# Shaping a nanobody against a DUF504 protein

A phenylalanine sits in a loop between two acidic residues, a greasy ring in charged surroundings. It belongs to our target, a DUF504 domain-containing protein from Nitrososphaerota. The binder is a nanobody (VHH), with loops CDR1, CDR2 and CDR3 on a supporting framework.

Target sequence: MARKGRLEEIFSKALYADDAALYSVSYRDFENIVEVSLPEFVSLSENLQVIPQNRIVLVKKGNQILYRKHGY

Starting binder: QVQLVESGGGLVQAEGSLRLSCLVSGDISSSFSGGWYRQAPGKQREFVARISSSGFAIYADSVRGRFTISKDNSKKTLYLQMGSLQPEDTAVYYCRLGWYEDYWGQGTQVTVSS

Folding the sequences together gives this model.
Amino acid sequence: MARKGRLEEIFSKALYADDAALYSVSYRDFENIVEVSLPEFVSLSENLQVIPQNRIVLVKKGNQILYRKHGY
Amino acid sequence: QVQLVESGGGLVQAEGSLRLSCLVSGDISSSFSGGWYRQAPGKQREFVARISSSGFAIYADSVRGRFTISKDNSKKTLYLQMGSLQPEDTAVYYCRLGWYEDYWGQGTQVTVSS
């Protein structure tokens, strides 16, 4: 189950309390799911400002799933 | 209100290079974001590259190191420089602006022969 508060907690920990480069974010881009590192996602989204938040479908640290959007 | 015209495709031999252009007409922000996508026969349309408004670029793994996305805000043009082309890069290439799906053009055909 995925909620906005949980995702914000994951990003805050990853960016400020852990090594963000170990995290990946998968998001929907039209018909595709695109996976990038968290630092790349921050740059791509202009510090999380411009990508619709409901497009994030998966967040991982290594192989550990930390967030999965319901239905994915 | 916004129209996109892809150009620059053609027939090229393997290991060759092409530069695709995407001319944007209509009312858009002076600093835009956009991306390139491609569709090979019998396959789903796939992501190739995207560039943010500030110029940060990401690439699909299959093209990283071979393709470069860029833009010229004043000319309202998005580019894709394709190098080291392989037959697997054969597809119709499409550009998109921003994060909206309403702006697909007809695309430009890239055919890479062995």

Every structure and binding effect here is predicted from modelled interfaces, not measured. Numbering runs sequentially along each chain rather than following an antibody scheme. Each trial alters the current lead, the best binder so far. The first lead is the starting design, which the modelling cannot place on the target with confidence.

## Trial 1

Is this binder improved by S30G+F56I+I58V+Y100F?

Prediction: It appears not; binding worsens. The substitutions touch all three loops, trimming side chains and removing hydroxyl groups. Neither version has a reliable placement, so contacts cannot explain the decline. The starting design remains the lead.

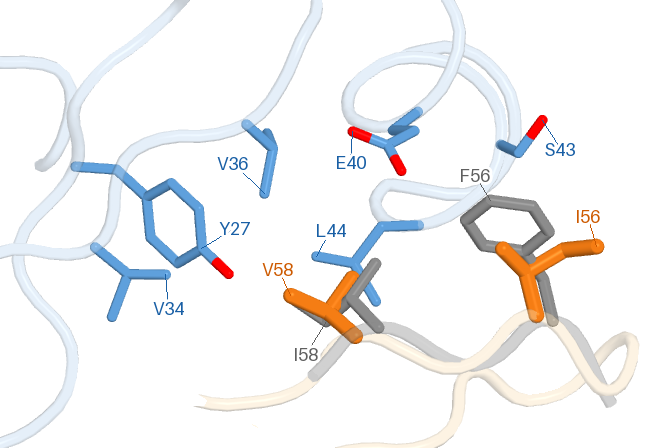
I58V and F56I near target Val36, Glu40 and Leu44, with old side chains gray, new ones orange and target residues blue. Each close-up shows one of several predicted models, with close polar atoms joined by dashes; the discussion ignores those that don't recur across predictions.

## Trial 2

Can R50Q be regarded as beneficial for engaging the target?

Prediction: No, it is detrimental. Glutamine removes a positive charge from CDR2, but the binder still has no trustworthy position from which to read a cause. Binder Arg50 stays.

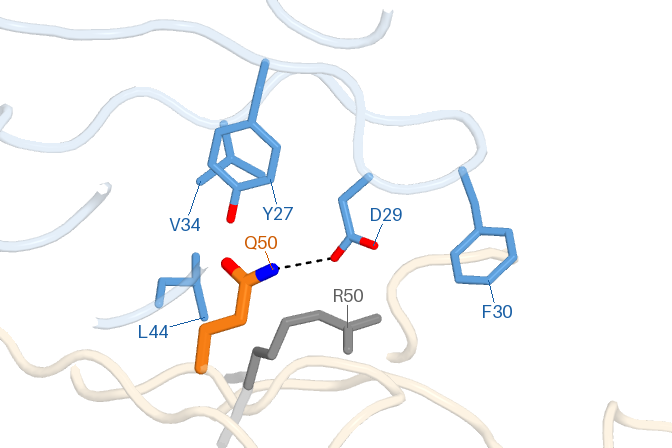
R50Q with target Tyr27, Asp29 and Phe30.

## Trial 3

Does S53P+W99V+Y100W+E101L affect how the binder binds?

Prediction: It seems to; binding weakens. Proline constrains CDR2, while CDR3 has its aromatic rings rearranged and loses an acid. The docking remains uncertain, no single substitution can be blamed, and the set is dropped.

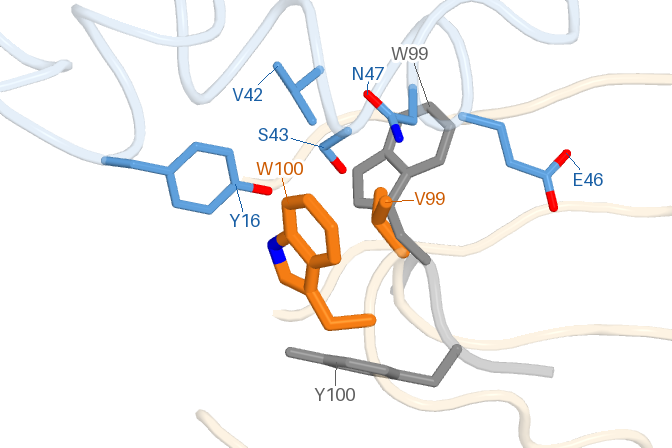
W99V and Y100W near target Tyr16, Ser43 and Glu46, with the old binder laid onto the new pose.

## Trial 4

Up, down or flat: where does binding go after S53N?

Prediction: Up. A credible complex emerges, with binder Asn53 in CDR2 resting against target Glu46 and hydrogen-bonding to it through the backbone. Since that bond does not use the new amide, asparagine may help by favoring a suitable loop shape. This becomes the current lead.

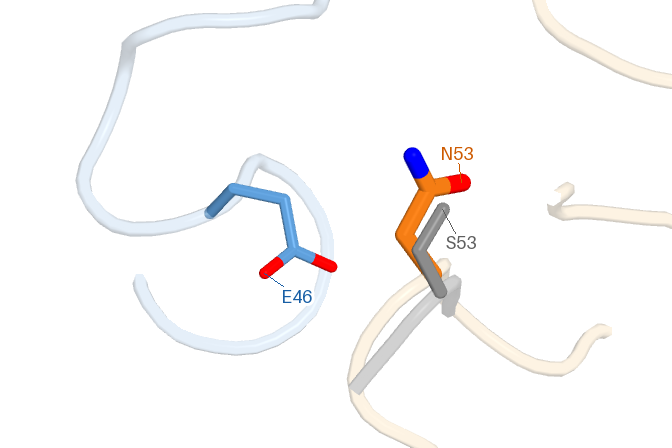
S53N beside target Glu46.

## Trial 5

Does S33R+R96K+Y100D+E101D improve this binder?

Prediction: It appears so. In CDR1, where serine made no lasting contact, Arg33 forms a salt bridge, a pairing of opposite charges, with target Glu46 and lies against target Val50. In CDR3, Lys96 trades arginine's packing on target Phe30 for a salt bridge with target Asp29, though it sits near the like-charged target Arg55. Binder Asp101 pairs with that arginine and touches Phe30, where glutamate had no steady partner.

There are costs. Binder Asp100 only grazes Arg55, giving up tyrosine's contacts with target Val50 and Pro52, and binder Ser52 and Ser54 lose hydrogen bonds to Glu46. Better charge matching plausibly outweighs these losses, and all four substitutions are carried forward together.

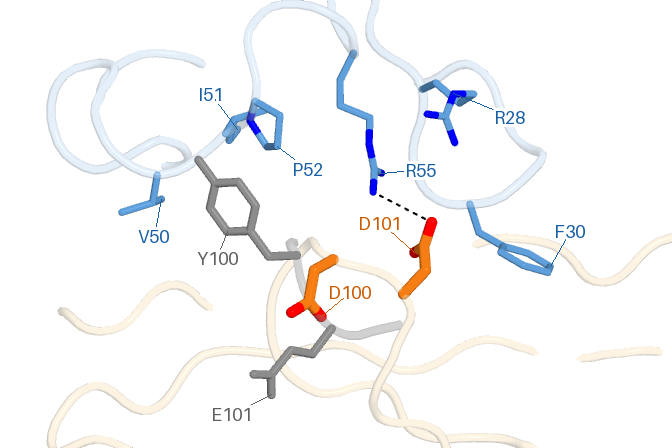
Y100D and E101D with target Phe30, Val50, Pro52 and Arg55.

## Trial 6

Is R33I+S52G beneficial for engagement of the target?

Prediction: No, it is severely detrimental, and the binder loses its defined placement. Isoleucine cannot reproduce the salt bridge from binder Arg33 to target Glu46, and glycine removes the CDR2 side chain that leaned on the same glutamate. Either could be responsible, and neither is kept.

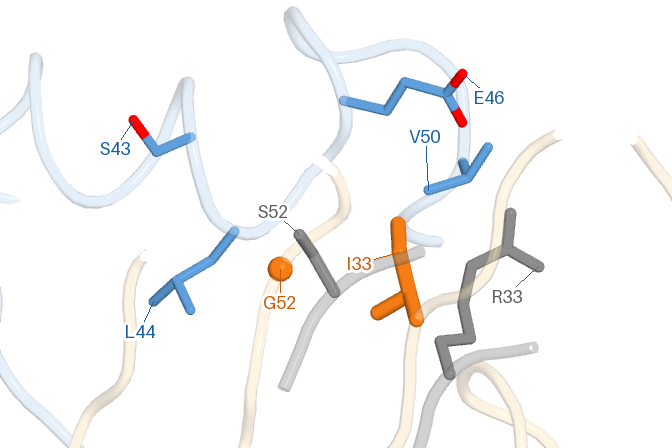
R33I and S52G around target Glu46 and Val50.

## Trial 7

Does D100L+D101L change how the binder holds the target?

Prediction: It seems to; binding weakens. Binder Leu100 finds target Pro52, but Leu101 keeps neither of aspartate's contacts with target Arg55 and Phe30. The salt bridges from binder Arg50 and Lys96 to target Asp29 also vanish. The new nonpolar contact apparently cannot repay the lost charge pairs, so both aspartates stay.

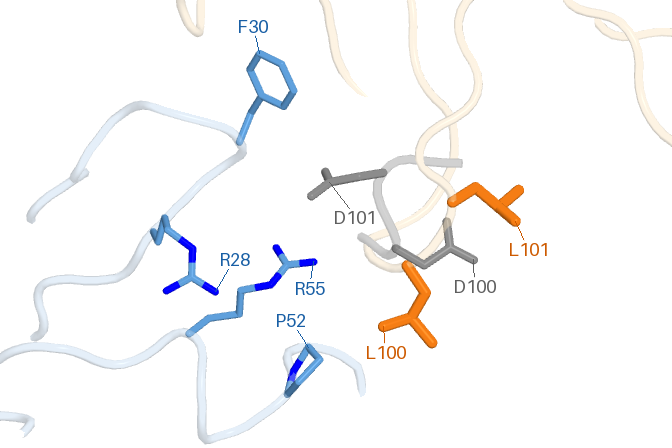
D101L and D100L with target Arg28, Phe30, Pro52 and Arg55.

## Trial 8

After R33K, is binding up, down or flat?

Prediction: Down. Binder Lys33 still lies against target Val50 but no longer pairs with target Glu46. Positive charge alone is evidently insufficient here; arginine's longer reach and broad guanidinium group probably let it meet both partners. The current lead keeps Arg33.

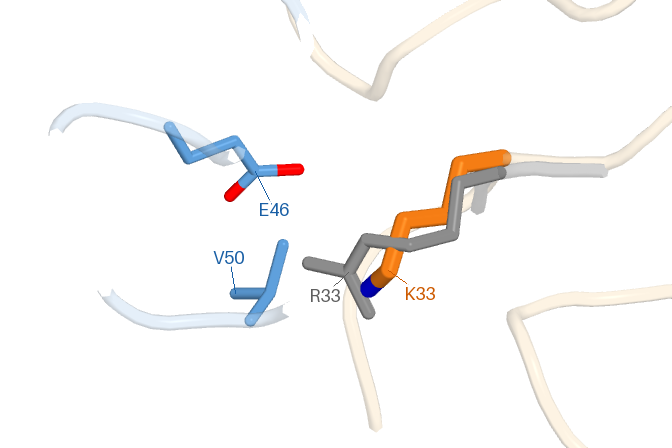
R33K with target Glu46 and Val50.

## Trial 9

Is the current lead improved by W99F?

Prediction: It appears not; binding worsens. Binder Trp99 in CDR3 spreads across target Tyr27, Asp29, Leu44, Val50 and Ile51. Phenylalanine retains Val50, Ile51 and the backbone hydrogen bond to target Arg55, but loses the rest. A single ring seems too small for this largely hydrophobic patch, and tryptophan stays.

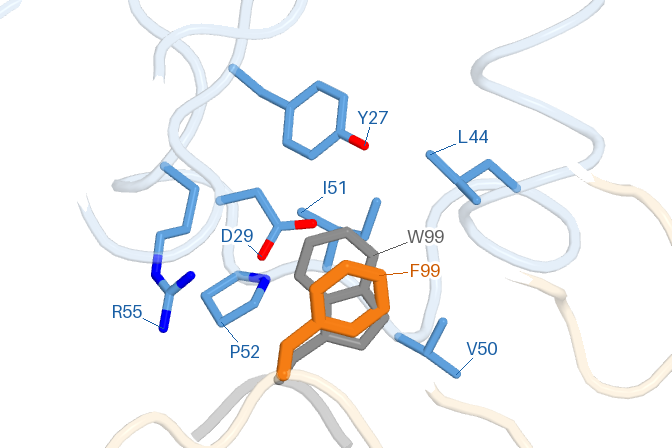
W99F among target Tyr27, Asp29, Leu44, Val50 and Ile51.

## Trial 10

Can A57T+I58L be considered helpful for engaging the target?

Prediction: Yes, it is beneficial. CDR2 position 57 makes no stable contact before or after. Binder Leu58 keeps isoleucine's packing on target Leu44 and also reaches Val36 on a target strand.

Leucine's different branching may suit that surface, although the two substitutions are not tested separately. The gain comes despite binder Arg50 losing its bridge to target Asp29, and binder Phe47 leaving target Val34. Both substitutions join the lead.

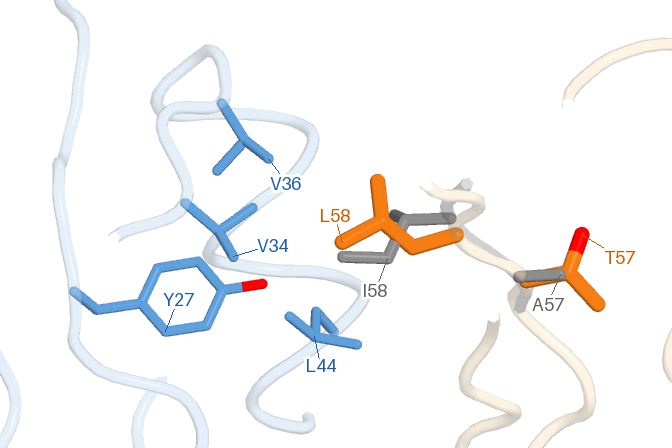
I58L and A57T near target Val34, Val36 and Leu44.

## Trial 11

Does F56P+D101F have an effect on binding?

Prediction: It seems to; binding weakens sharply, and no dependable complex remains. In the current lead, binder Phe56 covers Glu40, Ser43 and Leu44 on a target helix, while binder Asp101 bridges to target Arg28 and Arg55. Proline lacks that broad ring and phenylalanine lacks that charge, so two footholds are probably disturbed at once. The pair is discarded.

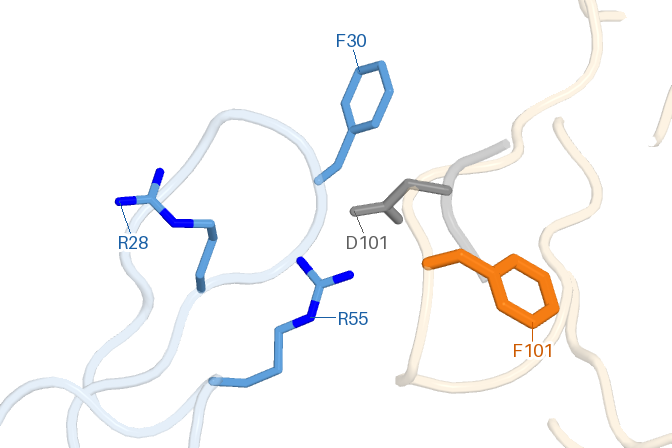
D101F with target Arg28, Phe30 and Arg55.

## Trial 12

Up, down or flat: what follows S54K?

Prediction: Flat. Neither serine nor lysine at this CDR2 position holds a steady contact with the target, so the added charge has no evident partner. The current lead keeps Ser54.

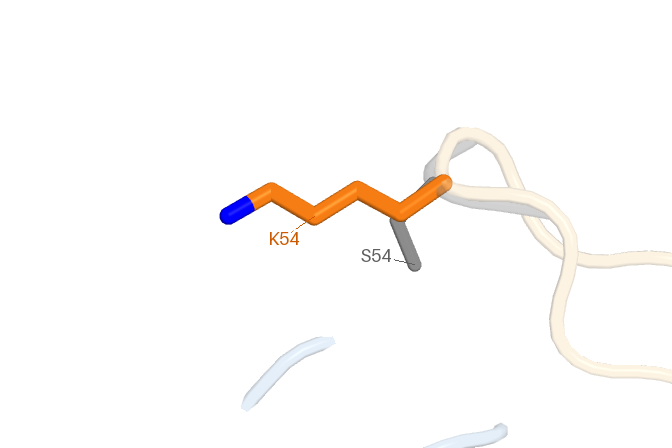
S54K, with no target residue close enough to draw.

## Trial 13

Is this binder made better by G34A?

Prediction: It appears so. Position 34 in CDR1 stays out of lasting contact with the target. Elsewhere, binder Asp101 is no longer close to the like-charged target Asp29, and binder Ser52 loosens from target Glu46. Alanine might steady the backbone, but the contacts give no firm explanation. Ala34 is carried forward.

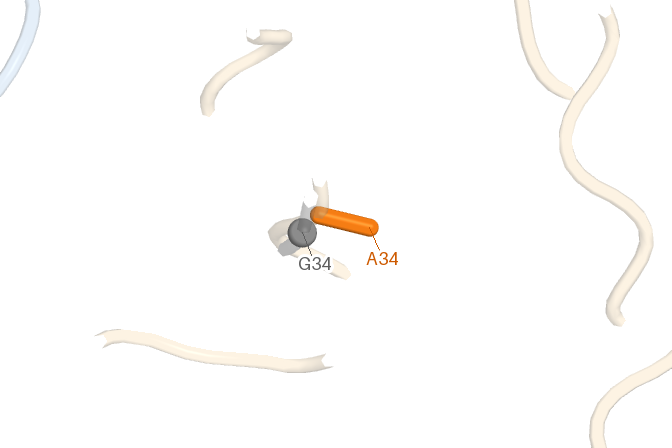
G34A, with no target residue near enough to show.

## Trial 14

With Ala34 in place, is S54K beneficial for engagement?

Prediction: No, it is strongly detrimental, and the binder can no longer be placed reliably. Binder Ser54 had no steady contact to lose, so the cause is unclear. The same substitution was neutral in trial 12, suggesting either dependence on context or a fragile prediction. Serine stays.

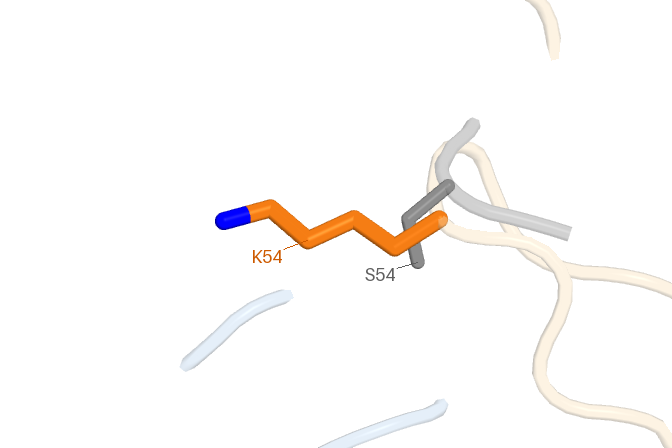
S54K, with no target residue within drawing range.

## Trial 15

Does S52T+F56L alter how the binder binds?

Prediction: It seems to; binding falls steeply, and the placement becomes uncertain. Binder Ser52 only brushes target Ser43, Leu44 and Glu46, and threonine adds a branch there. Leucine replaces the flat ring of binder Phe56 against the target helix. Crowding, lost packing or both could be at work, and the lead is unchanged.

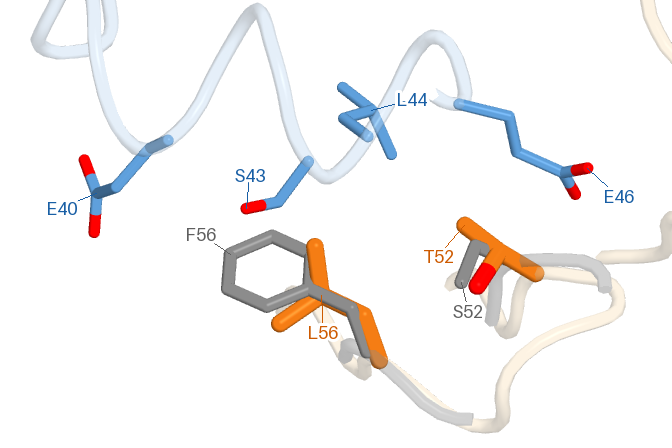
F56L and S52T with target Glu40, Ser43, Leu44 and Glu46.

## Trial 16

Does binding go up, go down or stay flat with S30G+S54K?

Prediction: Down, by a large margin. Neither binder position steadily touches the target, before or after. Yet the salt bridges from binder Lys96 to target Asp29 and from binder Asp101 to target Arg28 disappear, suggesting an indirect shift in the interface. The pair is not adopted.

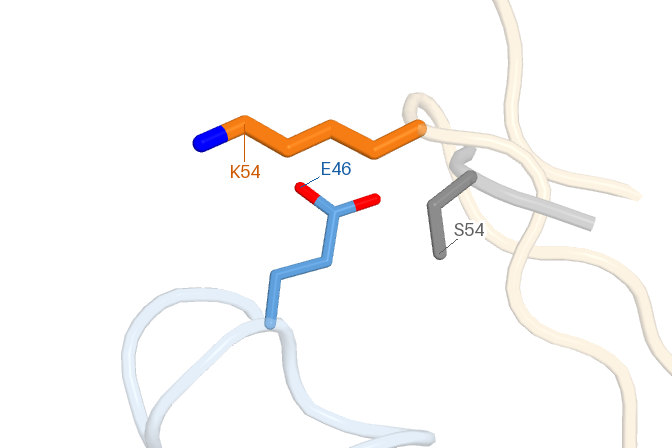
S54K with target Glu46.

## Trial 17

Is the binder improved by S52G+N53L+L58T+D101N?

Prediction: It appears not; binding becomes much worse, with no convincing complex. The set replaces binder Asn53 beside target Glu46, loosens the neighboring backbone, makes the contact with target Val36 more polar, and neutralizes the acid facing target Arg28 and Arg55. Their separate effects cannot be untangled, and none is retained.

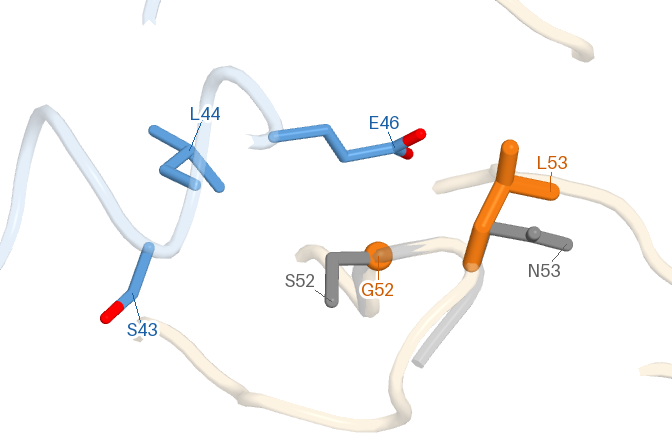
N53L and S52G near target Ser43, Leu44 and Glu46, with the variant laid onto the earlier design's pose.

## Trial 18

Can F56L+K96L+W99F+D101Q be regarded as beneficial?

Prediction: No, it is highly detrimental, and the docking is again unresolved. Binder Phe56 and Trp99 both shrink, while binder Lys96 and Asp101 lose the charges that pair with target Asp29, Arg28 and Arg55. Packing and electrostatics probably both suffer, though only W99F has been tested alone. The current lead stands.

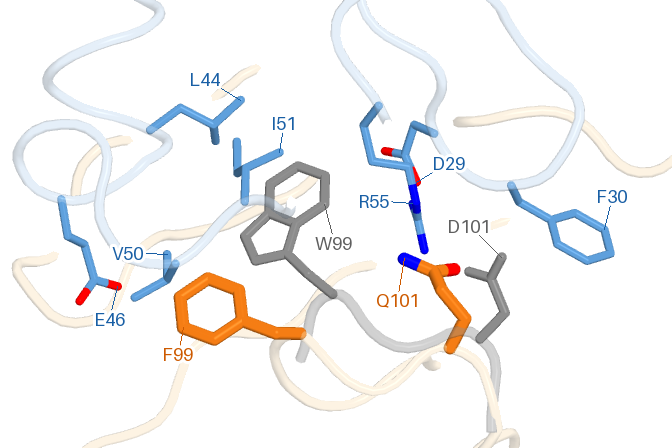
W99F and D101Q near target Asp29, Phe30, Val50 and Arg55, with the variant laid onto the earlier design's pose.

## The resulting design

The best design is the lead from trial 13, carrying S33R+G34A+S53N+A57T+I58L+R96K+Y100D+E101D. It is predicted to bind far better than the start, with moderate confidence in the modelled interface.

Final binder: QVQLVESGGGLVQAEGSLRLSCLVSGDISSSFRAGWYRQAPGKQREFVARISNSGFTLYADSVRGRFTISKDNSKKTLYLQMGSLQPEDTAVYYCKLGWDDDYWGQGTQVTVSS

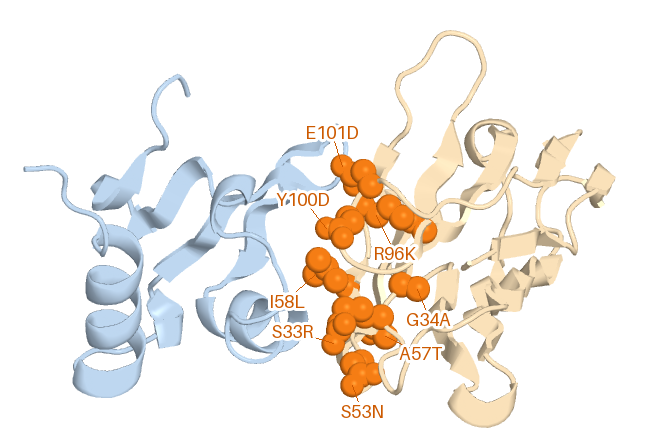
The whole final complex, with the target pale blue, the binder pale orange and side chains that differ from the start as orange spheres.

## What this target wants from a binder

The predictions favor a large aromatic residue surrounded by well-placed charges. Single substitutions give the clearest support for three binder positions: tryptophan at 99 over the patch around target Tyr27, Leu44, Val50 and Ile51; arginine at 33 to reach target Glu46; and asparagine at 53 beside that same glutamate. Alanine at 34 is also favored, without a direct contact.

Combined substitutions support, less directly, lysine at binder position 96 for target Asp29 and aspartate at 101 for target Arg28 and Arg55. They also point to phenylalanine at 56 against the target helix and leucine at 58 against target Val36. The framework participates too: binder Arg45 and Trp104 pack against target Phe30, while binder Tyr37 and Phe47 hydrogen-bond to target Asp29 and Asn32, respectively.

The predictions disfavor shrinking Trp99, swapping Arg33 even for lysine, and adding lysine at 54 once Ala34 is present. Every variant that replaces Phe56 or neutralizes Asp101 is also predicted to bind worse, though always in company with other substitutions.